# Substitutions in an antibody Fv directed at a cupin domain

Target, a cupin domain-containing protein from unclassified Acidobacteriota: MPGVKDASHLYEVERRAYHAERPGFRITELQISPAQTVPWHCHSNIQDTFYIIEGQLRLFLREPKEEVLLGPGDTYSVAPKRPHLVTNACNRSTTFLVLQGIGEYDYVPLVPEAH

Starting Fv: VH: QVQLQESGPGLVAPSQSLSITCTVSGFSLTYYDVNWVRQPPGKGLEWLGMITTKGTTYYNSALKSRLSISKDNSKSQVFLKMNSLHTDDTARYYCARVAAGAMDYWGQGTTVTVSS VL: DIVLTQSPASLSASVGETVTITCRASGNIDGELAWYQQKQGKSPQLLVYYADILADGVPSRFSGSGSGTQYSLKINSLQPDDFGSYYCQHHGKIYTFGGGTKLEIK

Structure prediction before any mutation:
Amino acid sequence: MPGVKDASHLYEVERRAYHAERPGFRITELQISPAQTVPWHCHSNIQDTFYIIEGQLRLFLREPKEEVLLGPGDTYSVAPKRPHLVTNACNRSTTFLVLQGIGEYDYVPLVPEAH
Amino acid sequence: QVQLQESGPGLVAPSQSLSITCTVSGFSLTYYDVNWVRQPPGKGLEWLGMITTKGTTYYNSALKSRLSISKDNSKSQVFLKMNSLHTDDTARYYCARVAAGAMDYWGQGTTVTVSS
Amino acid sequence: DIVLTQSPASLSASVGETVTITCRASGNIDGELAWYQQKQGKSPQLLVYYADILADGVPSRFSGSGSGTQYSLKINSLQPDDFGSYYCQHHGKIYTFGGGTKLEIK
Repeated sequence: MPGVKDASHLYEVERRAYHAERPGFRITELQISPAQTVPWHCHSNIQDTFYIIEGQLRLFLREPKEEVLLGPGDTYSVAPKRPHLVTNACNRSTTFLVLQGIGEYDYVPLVPEAH
Repeated sequence: QVQLQESGPGLVAPSQSLSITCTVSGFSLTYYDVNWVRQPPGKGLEWLGMITTKGTTYYNSALKSRLSISKDNSKSQVFLKMNSLHTDDTARYYCARVAAGAMDYWGQGTTVTVSS
Repeated sequence: DIVLTQSPASLSASVGETVTITCRASGNIDGELAWYQQKQGKSPQLLVYYADILADGVPSRFSGSGSGTQYSLKINSLQPDDFGSYYCQHHGKIYTFGGGTKLEIK
């Protein structure tokens, strides 16, 4: 499962900003419309920690299946290799931070089930 | 309540242009993308194109040369224009709101007949 | 562009049966697939998005599954109100529909 190092071309957002980027760690701010998502993906090495600034974020996860609704000030952490889908749960822009580390960042799109 | 309503010409002659207006209410075009979809009589759904919140447009590659989508956020209207009509452009035309990548609310559609 | 091949084109089933409709993509679409129901004379309605997430208000007897290029919609315990046409749709940057499946009640 090859991951990509730069996923900025794989999905659209209203706004993206990098607040920190160091070896093994980064802080990204994303703003998405209700129409936009971060598609099903996982990260090979890093944990995602979400922090909601404004609006409402709904995470869908697998392994195990889970649905989590997050408002301003809420946090949620997604372990390495855990598939997740990021959606906007309100009727306006949602702005959030993703704290990513510790480890080398990649973005692994959803892959077919192995049989 | 979220609503989309299409308004079009009904009958149009071949070689002329089609203009359809989608008027939306219950949500803002600054937060939602809108798709255009058509359905010829007795046939399946065909995606025509999309306009994003920022006004970027994407089109069905087979129809791109004849299509233009625009909007007016302040009037809550999205516009579809199709040039050089053929009789096989006869269809019901829908606009639909995009949420989380999918079309969660659809208009009732408007029928356009292309005939001499 | 991605091409979606939907099968079967038509299907007859009795109330209470379980049916499965399939959708095959010409390339990997990473779970970006929706299902719509269209009843005769009505606008389409969203059932499933991102392959397996039910839209709000959709009964749990509907379920979506699949990954990569192979996707399915399953309807458990078929009800009289379920007949109509079903469409799969890839919802990447360019949208495309499958050819549709007409579900008729015996």

In the starting complex, the heavy chain covered a target loop around Pro34 and Ala35 and reached Asn91, Arg92 and Ser93. The light chain met target Thr37, Pro39, Trp40, Phe60, Arg62 and Leu85. Residues are numbered sequentially along each chain. All structures and binding effects were computed, not measured, and may be mistaken.

## The CDR-H3 and CDR-L2 contacts

In trial 1, heavy-chain alanine 99 to tyrosine gave far weaker predicted binding than the running best, then the starting Fv. The alanine had only grazed target Pro34 and Ala35. The variant could not be placed reliably, perhaps because a broad, rigid ring fitted poorly there.

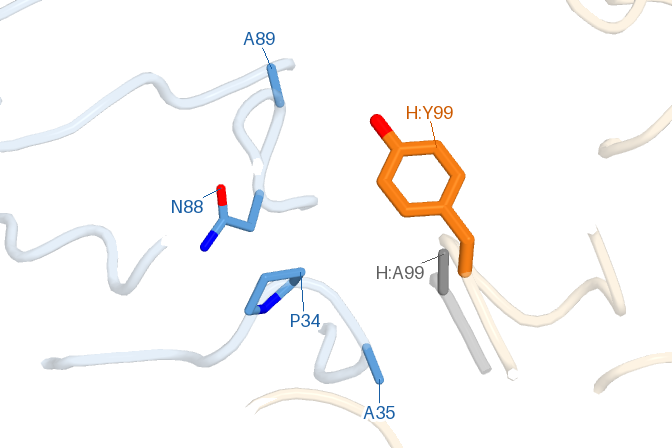
Heavy-chain alanine 99 to tyrosine near target Pro34 and Ala35, with the old side chain gray, the new one orange and target residues blue. The close-ups each come from a single predicted structure, whose polar contacts are dashed; the discussion ignores those that don't recur across predictions.

In trial 2, light-chain isoleucine 53 to leucine did essentially nothing to predicted binding. Both hydrophobic isomers lay against target Phe60, and isoleucine was retained.

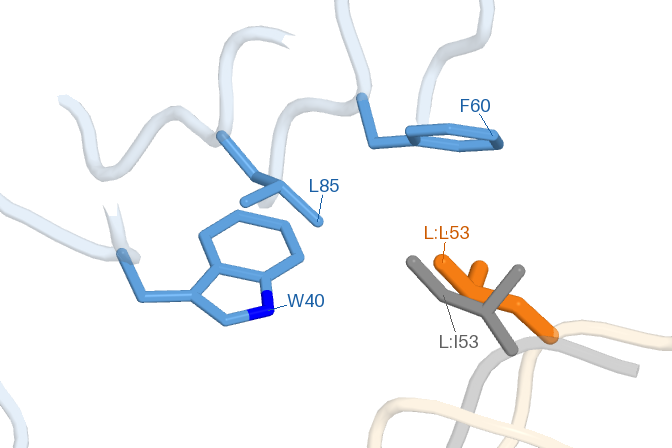
Light-chain isoleucine 53 to leucine near target Trp40, Phe60 and Leu85.

In trial 3, the binder bearing heavy-chain threonine 30 to serine and light-chain tyrosine 50 to valine was predicted to engage the target far less tightly. The threonine had merely brushed target Glu14, whereas the tyrosine had hydrogen-bonded to Thr37 and packed against Thr37, Pro39, Trp40 and Leu85. No dependable pose emerged, plausibly because valine lacks both the ring and the hydroxyl.

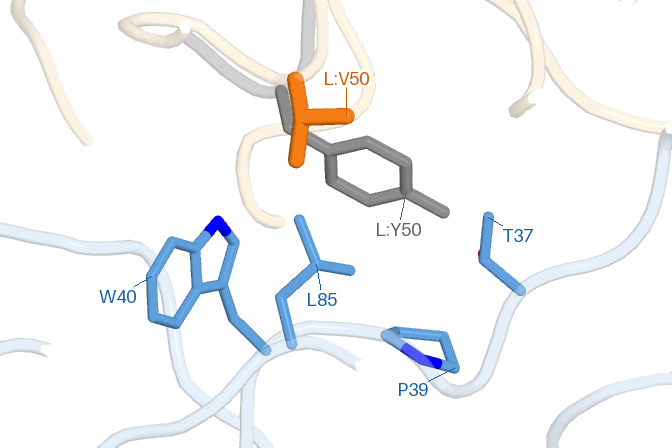
Light-chain tyrosine 50 to valine near target Thr37, Pro39, Trp40 and Leu85.

In trial 4, light-chain aspartate 52 to tyrosine left modelled binding far weaker than in the running best. It removed a salt bridge to target Arg62, which this version of the interface may have been unable to spare, and the pose became uncertain.

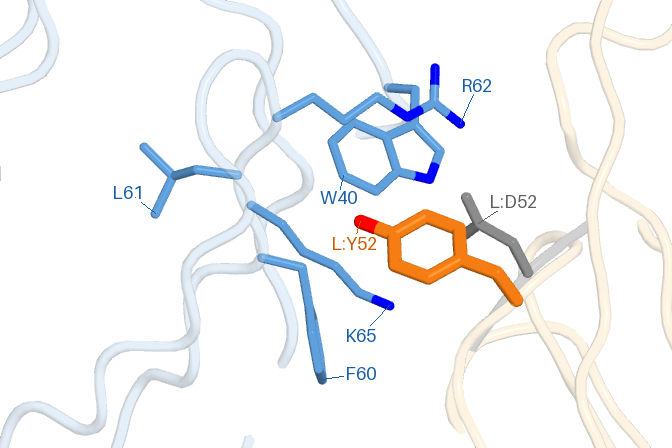
Light-chain aspartate 52 to tyrosine near target Trp40, Phe60 and Arg62.

## The CDR1 loops and surrounding positions

In trial 5, heavy-chain tyrosine 31 to glutamate with heavy-chain tyrosine 32 to leucine sharply reduced predicted binding. Both rings had rested on target Pro34, the first also on Arg92 and Ser93, the second on Asn91. Aromatic faces pack well against proline, and losing both may explain why no convincing complex was found.

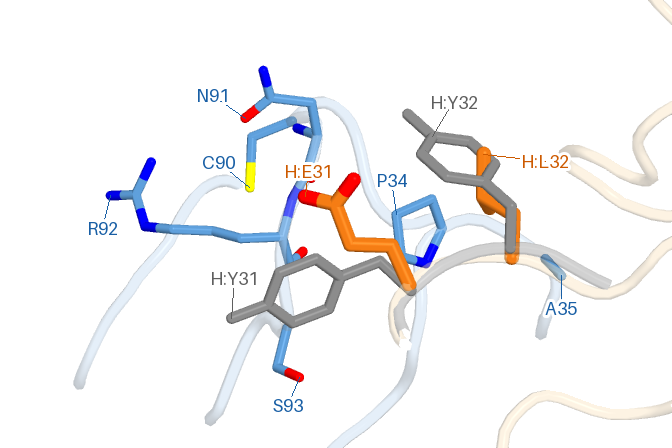
Heavy-chain tyrosine 31 to glutamate and tyrosine 32 to leucine, laid onto the earlier pose near target Pro34, Asn91 and Arg92.

In trial 6, the binder with light-chain asparagine 28 to glycine and light-chain tyrosine 50 to leucine was expected to bind far less tightly. The asparagine had made no lasting contact, so the unresolved pose more likely reflected the missing tyrosine. Leucine is hydrophobic but cannot replace its hydrogen bond to target Thr37.

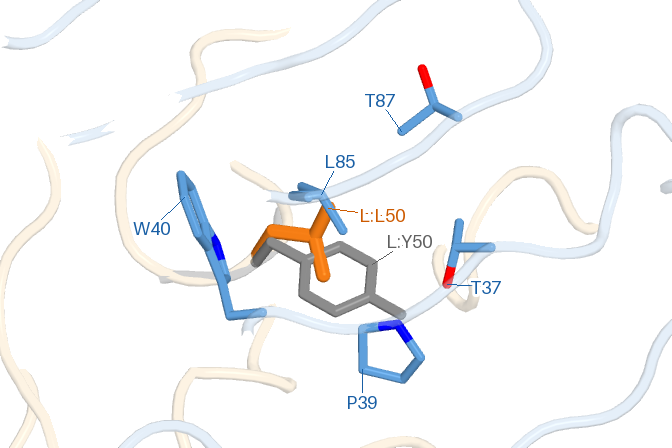
Light-chain tyrosine 50 to leucine, laid onto the earlier pose near target Thr37, Pro39 and Trp40.

In trial 7, light-chain aspartate 30 to tyrosine gave stronger predicted binding than the running best and was carried forward. The aspartate had scarcely reached target Pro109 and Leu110, while the tyrosine packed against Met1 and Pro109. This nonpolar patch probably suited a ring better than a short, charged group.

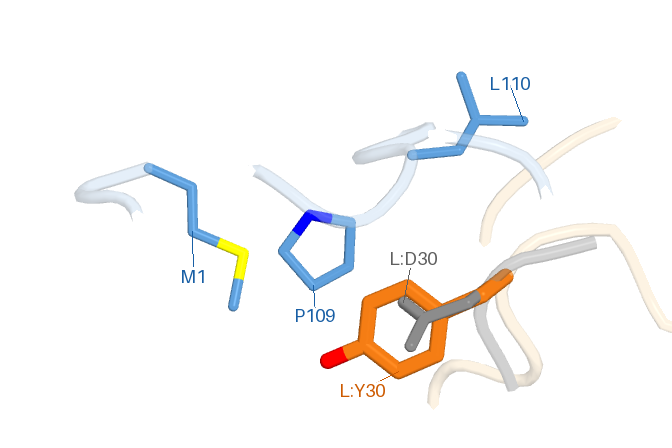
Light-chain aspartate 30 to tyrosine near target Met1, Pro109 and Leu110.

In trial 8, heavy-chain alanine 100 to serine with light-chain tyrosine 95 to alanine had almost no effect on computed binding, and neither was kept. The serine preserved the alanine's main-chain hydrogen bond to target Pro34, and neither residue at light-chain 95 touched the target consistently.

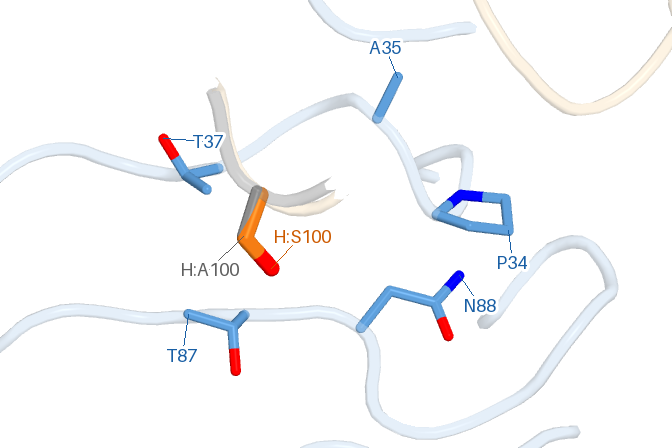
Heavy-chain alanine 100 to serine near target Pro34, Ala35 and Thr87.

In trial 9, the binder bearing light-chain glycine 31 to glutamate was predicted to engage less tightly. Where glycine had made no stable contact, glutamate packed against target Arg62 and formed a salt bridge with it, but the pose shifted. Heavy-chain Tyr31, Thr52 and Thr53 gained hydrogen bonds to target Ser33, Glu12 and Gln36, respectively. Meanwhile, heavy-chain Tyr31 left target Arg92, heavy-chain Tyr58 lost its hydrogen bond to target Glu12, and light-chain Tyr30 left target Pro109. These losses apparently outweighed the gains.

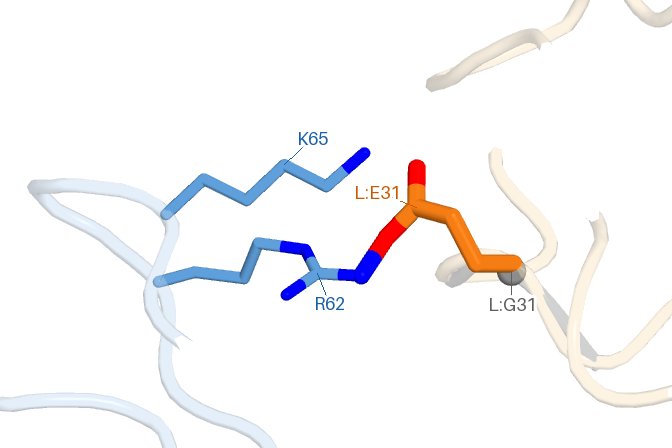
Light-chain glycine 31 to glutamate near target Arg62 and Lys65, with the old binder laid onto the new pose.

In trial 10, light-chain tyrosine 30 to glutamate with light-chain tyrosine 49 to valine gave far weaker modelled binding than the running best. The first replaced the ring on target Met1 and Pro109 with an acid; the second altered a framework residue only marginally touching Phe60. Either could have accounted for the lack of a reliable pose.

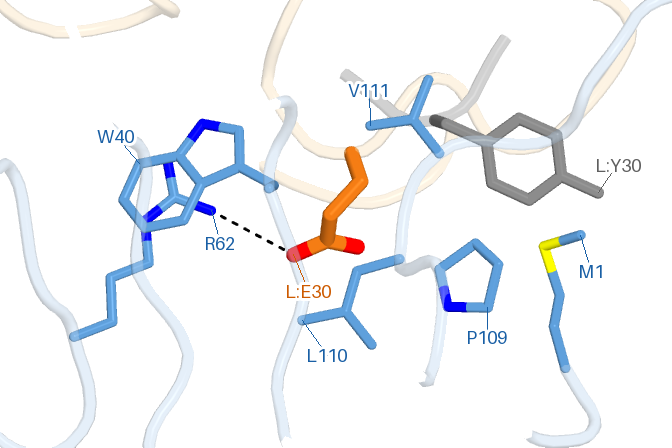
Light-chain tyrosine 30 to glutamate near target Met1 and Pro109.

## The heavy-chain loops and the light-chain contacts near target Trp40

In trial 11, heavy-chain lysine 54 to arginine with light-chain tyrosine 50 to alanine greatly reduced predicted binding. The lysine had hydrogen-bonded to the backbone of target Val13. The tyrosine had by then added a backbone hydrogen bond with target Trp40 to its earlier contacts. The variant had no credible pose, probably because alanine left most of that surface uncovered.

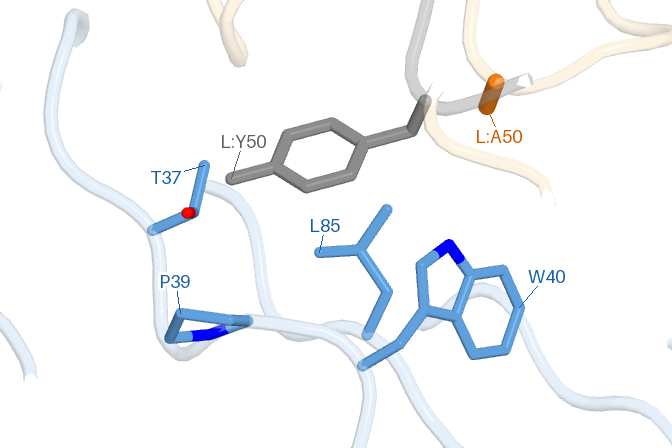
Light-chain tyrosine 50 to alanine near target Thr37, Pro39, Trp40 and Leu85.

In trial 12, the binder carrying heavy-chain threonine 30 to asparagine and heavy-chain tyrosine 31 to isoleucine was expected to bind less tightly. The asparagine lost the threonine's faint contact with target Glu14. The isoleucine still met Pro34 but no longer Arg92 or Ser93, suggesting that the ring's reach mattered.

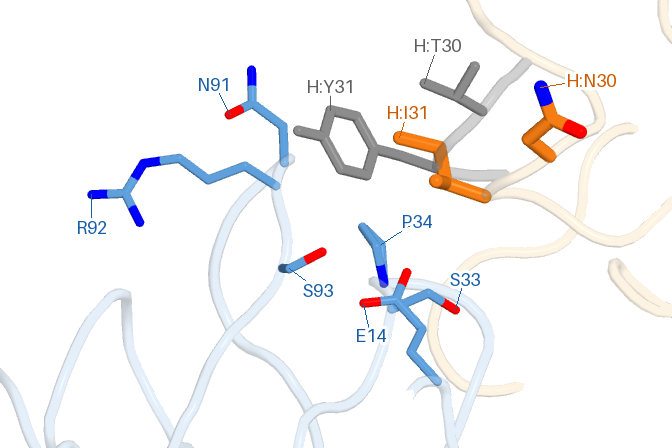
Heavy-chain threonine 30 to asparagine and tyrosine 31 to isoleucine near target Glu14, Pro34 and Arg92.

In trial 13, heavy-chain threonine 53 to histidine with heavy-chain alanine 100 to serine gave stronger predicted binding, and the pair entered the running best. The threonine had lacked a persistent contact, whereas the histidine, whose ring can donate to a carboxylate, hydrogen-bonded to target Glu14 and packed against Glu14 and Ser33. The serine again kept the main-chain bond to Pro34. The new contacts pointed to histidine, although it was never tested alone.

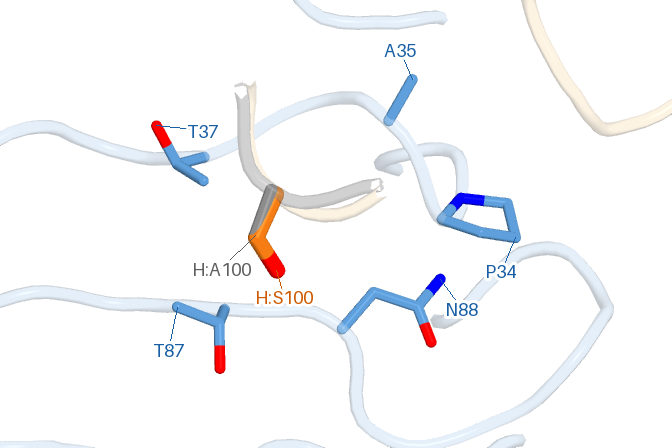
Heavy-chain alanine 100 to serine near target Pro34, Thr37 and Asn88.

In trial 14, heavy-chain serine 100 to lysine reduced computed binding. The lysine retained the backbone bond to target Pro34 and added packing on Thr87, but brought its positive charge close to Arg58. Repulsion was the likely cost.

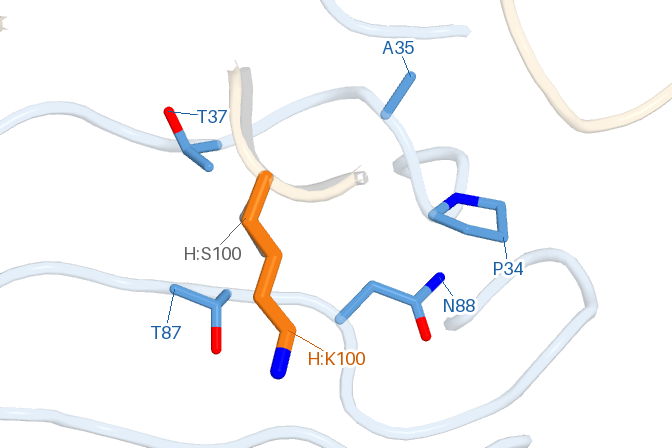
Heavy-chain serine 100 to lysine near target Pro34, Ala35 and Thr87.

In trial 15, the binder bearing heavy-chain alanine 99 to lysine and light-chain aspartate 52 to tyrosine was predicted to engage more tightly, and became the running best. Going beyond alanine's glancing contact, the flexible lysine packed on target Pro34 and hydrogen-bonded to the backbone of Asn88 and Cys90. The tyrosine exchanged the Arg62 salt bridge for packing against target Trp40, Arg62 and Pro112. That substitution had fared badly alone in trial 4, so the lysine or the intervening changes may have supported it.

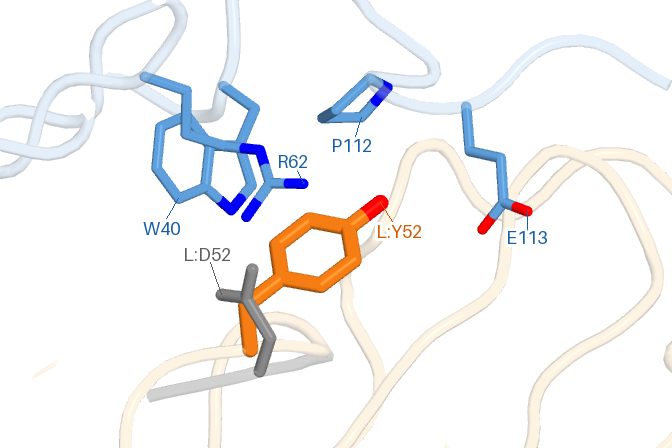
Light-chain aspartate 52 to tyrosine near target Trp40, Arg62 and Pro112.

In trial 16, heavy-chain serine 100 to arginine with light-chain glycine 31 to tyrosine gave far weaker predicted binding than the running best. The serine had bonded to the target Pro34 backbone, and the glycine had just skimmed Trp40. No trustworthy pose remained, but repulsion from target Arg58 and crowding near Trp40 were both possible causes.

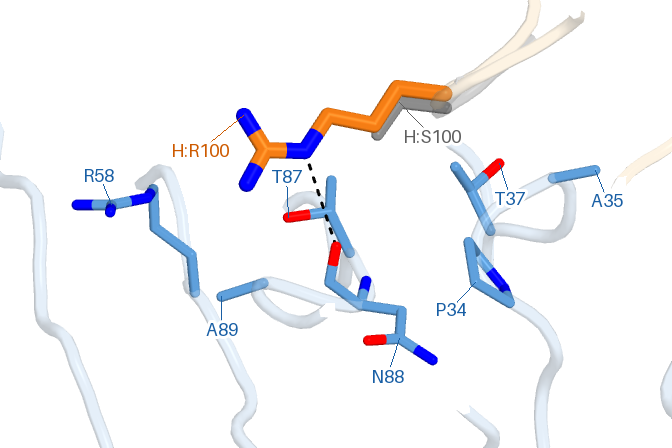
Heavy-chain serine 100 to arginine near target Pro34, Arg58 and Thr87.

In trial 17, heavy-chain lysine 99 to arginine left modelled binding essentially unchanged, and lysine was retained. The arginine kept the bonds to the target Asn88 and Cys90 backbone but lost the Pro34 packing, while both it and heavy-chain Tyr32 gained hydrogen bonds to target Asn91. These changes appeared to balance.

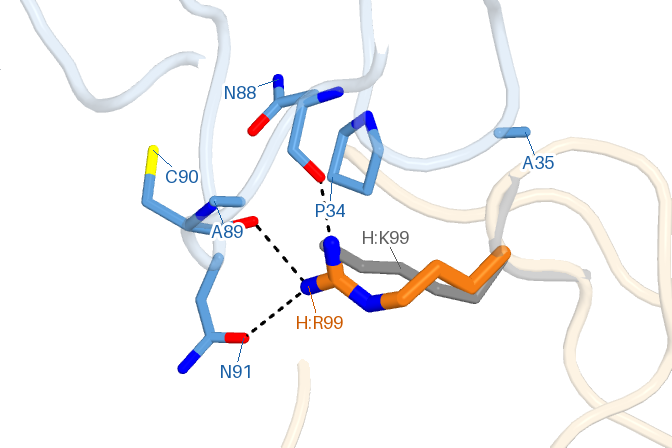
Heavy-chain lysine 99 to arginine near target Asn88, Cys90 and Asn91.

## The assembled interface

The best design overall came from trial 15 and was predicted to bind far more strongly than the starting Fv, with a confidently modelled interface. It carried heavy-chain His53, Lys99 and Ser100 and light-chain Tyr30 and Tyr52.

Final Fv: VH: QVQLQESGPGLVAPSQSLSITCTVSGFSLTYYDVNWVRQPPGKGLEWLGMITHKGTTYYNSALKSRLSISKDNSKSQVFLKMNSLHTDDTARYYCARVKSGAMDYWGQGTTVTVSS VL: DIVLTQSPASLSASVGETVTITCRASGNIYGELAWYQQKQGKSPQLLVYYAYILADGVPSRFSGSGSGTQYSLKINSLQPDDFGSYYCQHHGKIYTFGGGTKLEIK

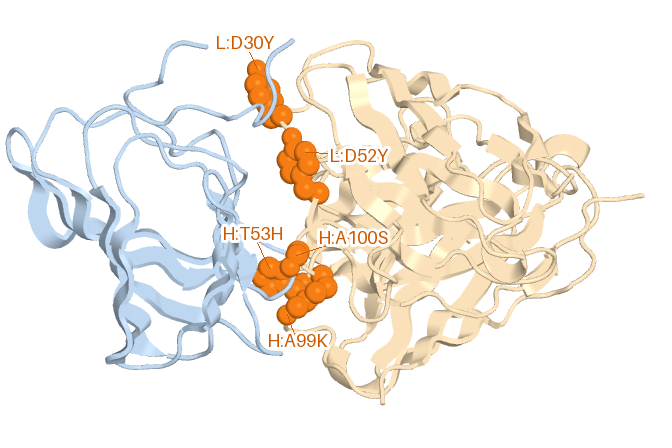
The final complex, with the target pale blue, the binder pale orange and side chains differing from the start as orange spheres.

On the heavy chain, the predictions favored tyrosines at 31 and 32 around target Pro34, with main-chain bonds from 100 and 101 to Pro34 and Ala35. Position 100 suited a small, neutral residue, and 99 a long, flexible donor, lysine or arginine, reaching the target backbone at Asn88 and Cys90. Histidine at 53 complemented target Glu14.

On the light chain, they favored tyrosine at 30 against target Met1 and Pro109, tyrosine at 50 across Thr37, Pro39, Trp40 and Leu85, and isoleucine or leucine at 53 against Phe60. Tyrosine at 52 suited target Trp40, Arg62 and Pro112 only alongside the other retained substitutions.

They disfavored tyrosine at heavy-chain 99, positive charge at heavy-chain 100 near target Arg58, and replacing light-chain Gly31, even to gain a salt bridge. Every variant lacking heavy-chain Tyr31 or light-chain Tyr50 also had weaker predicted binding, although each carried a second substitution.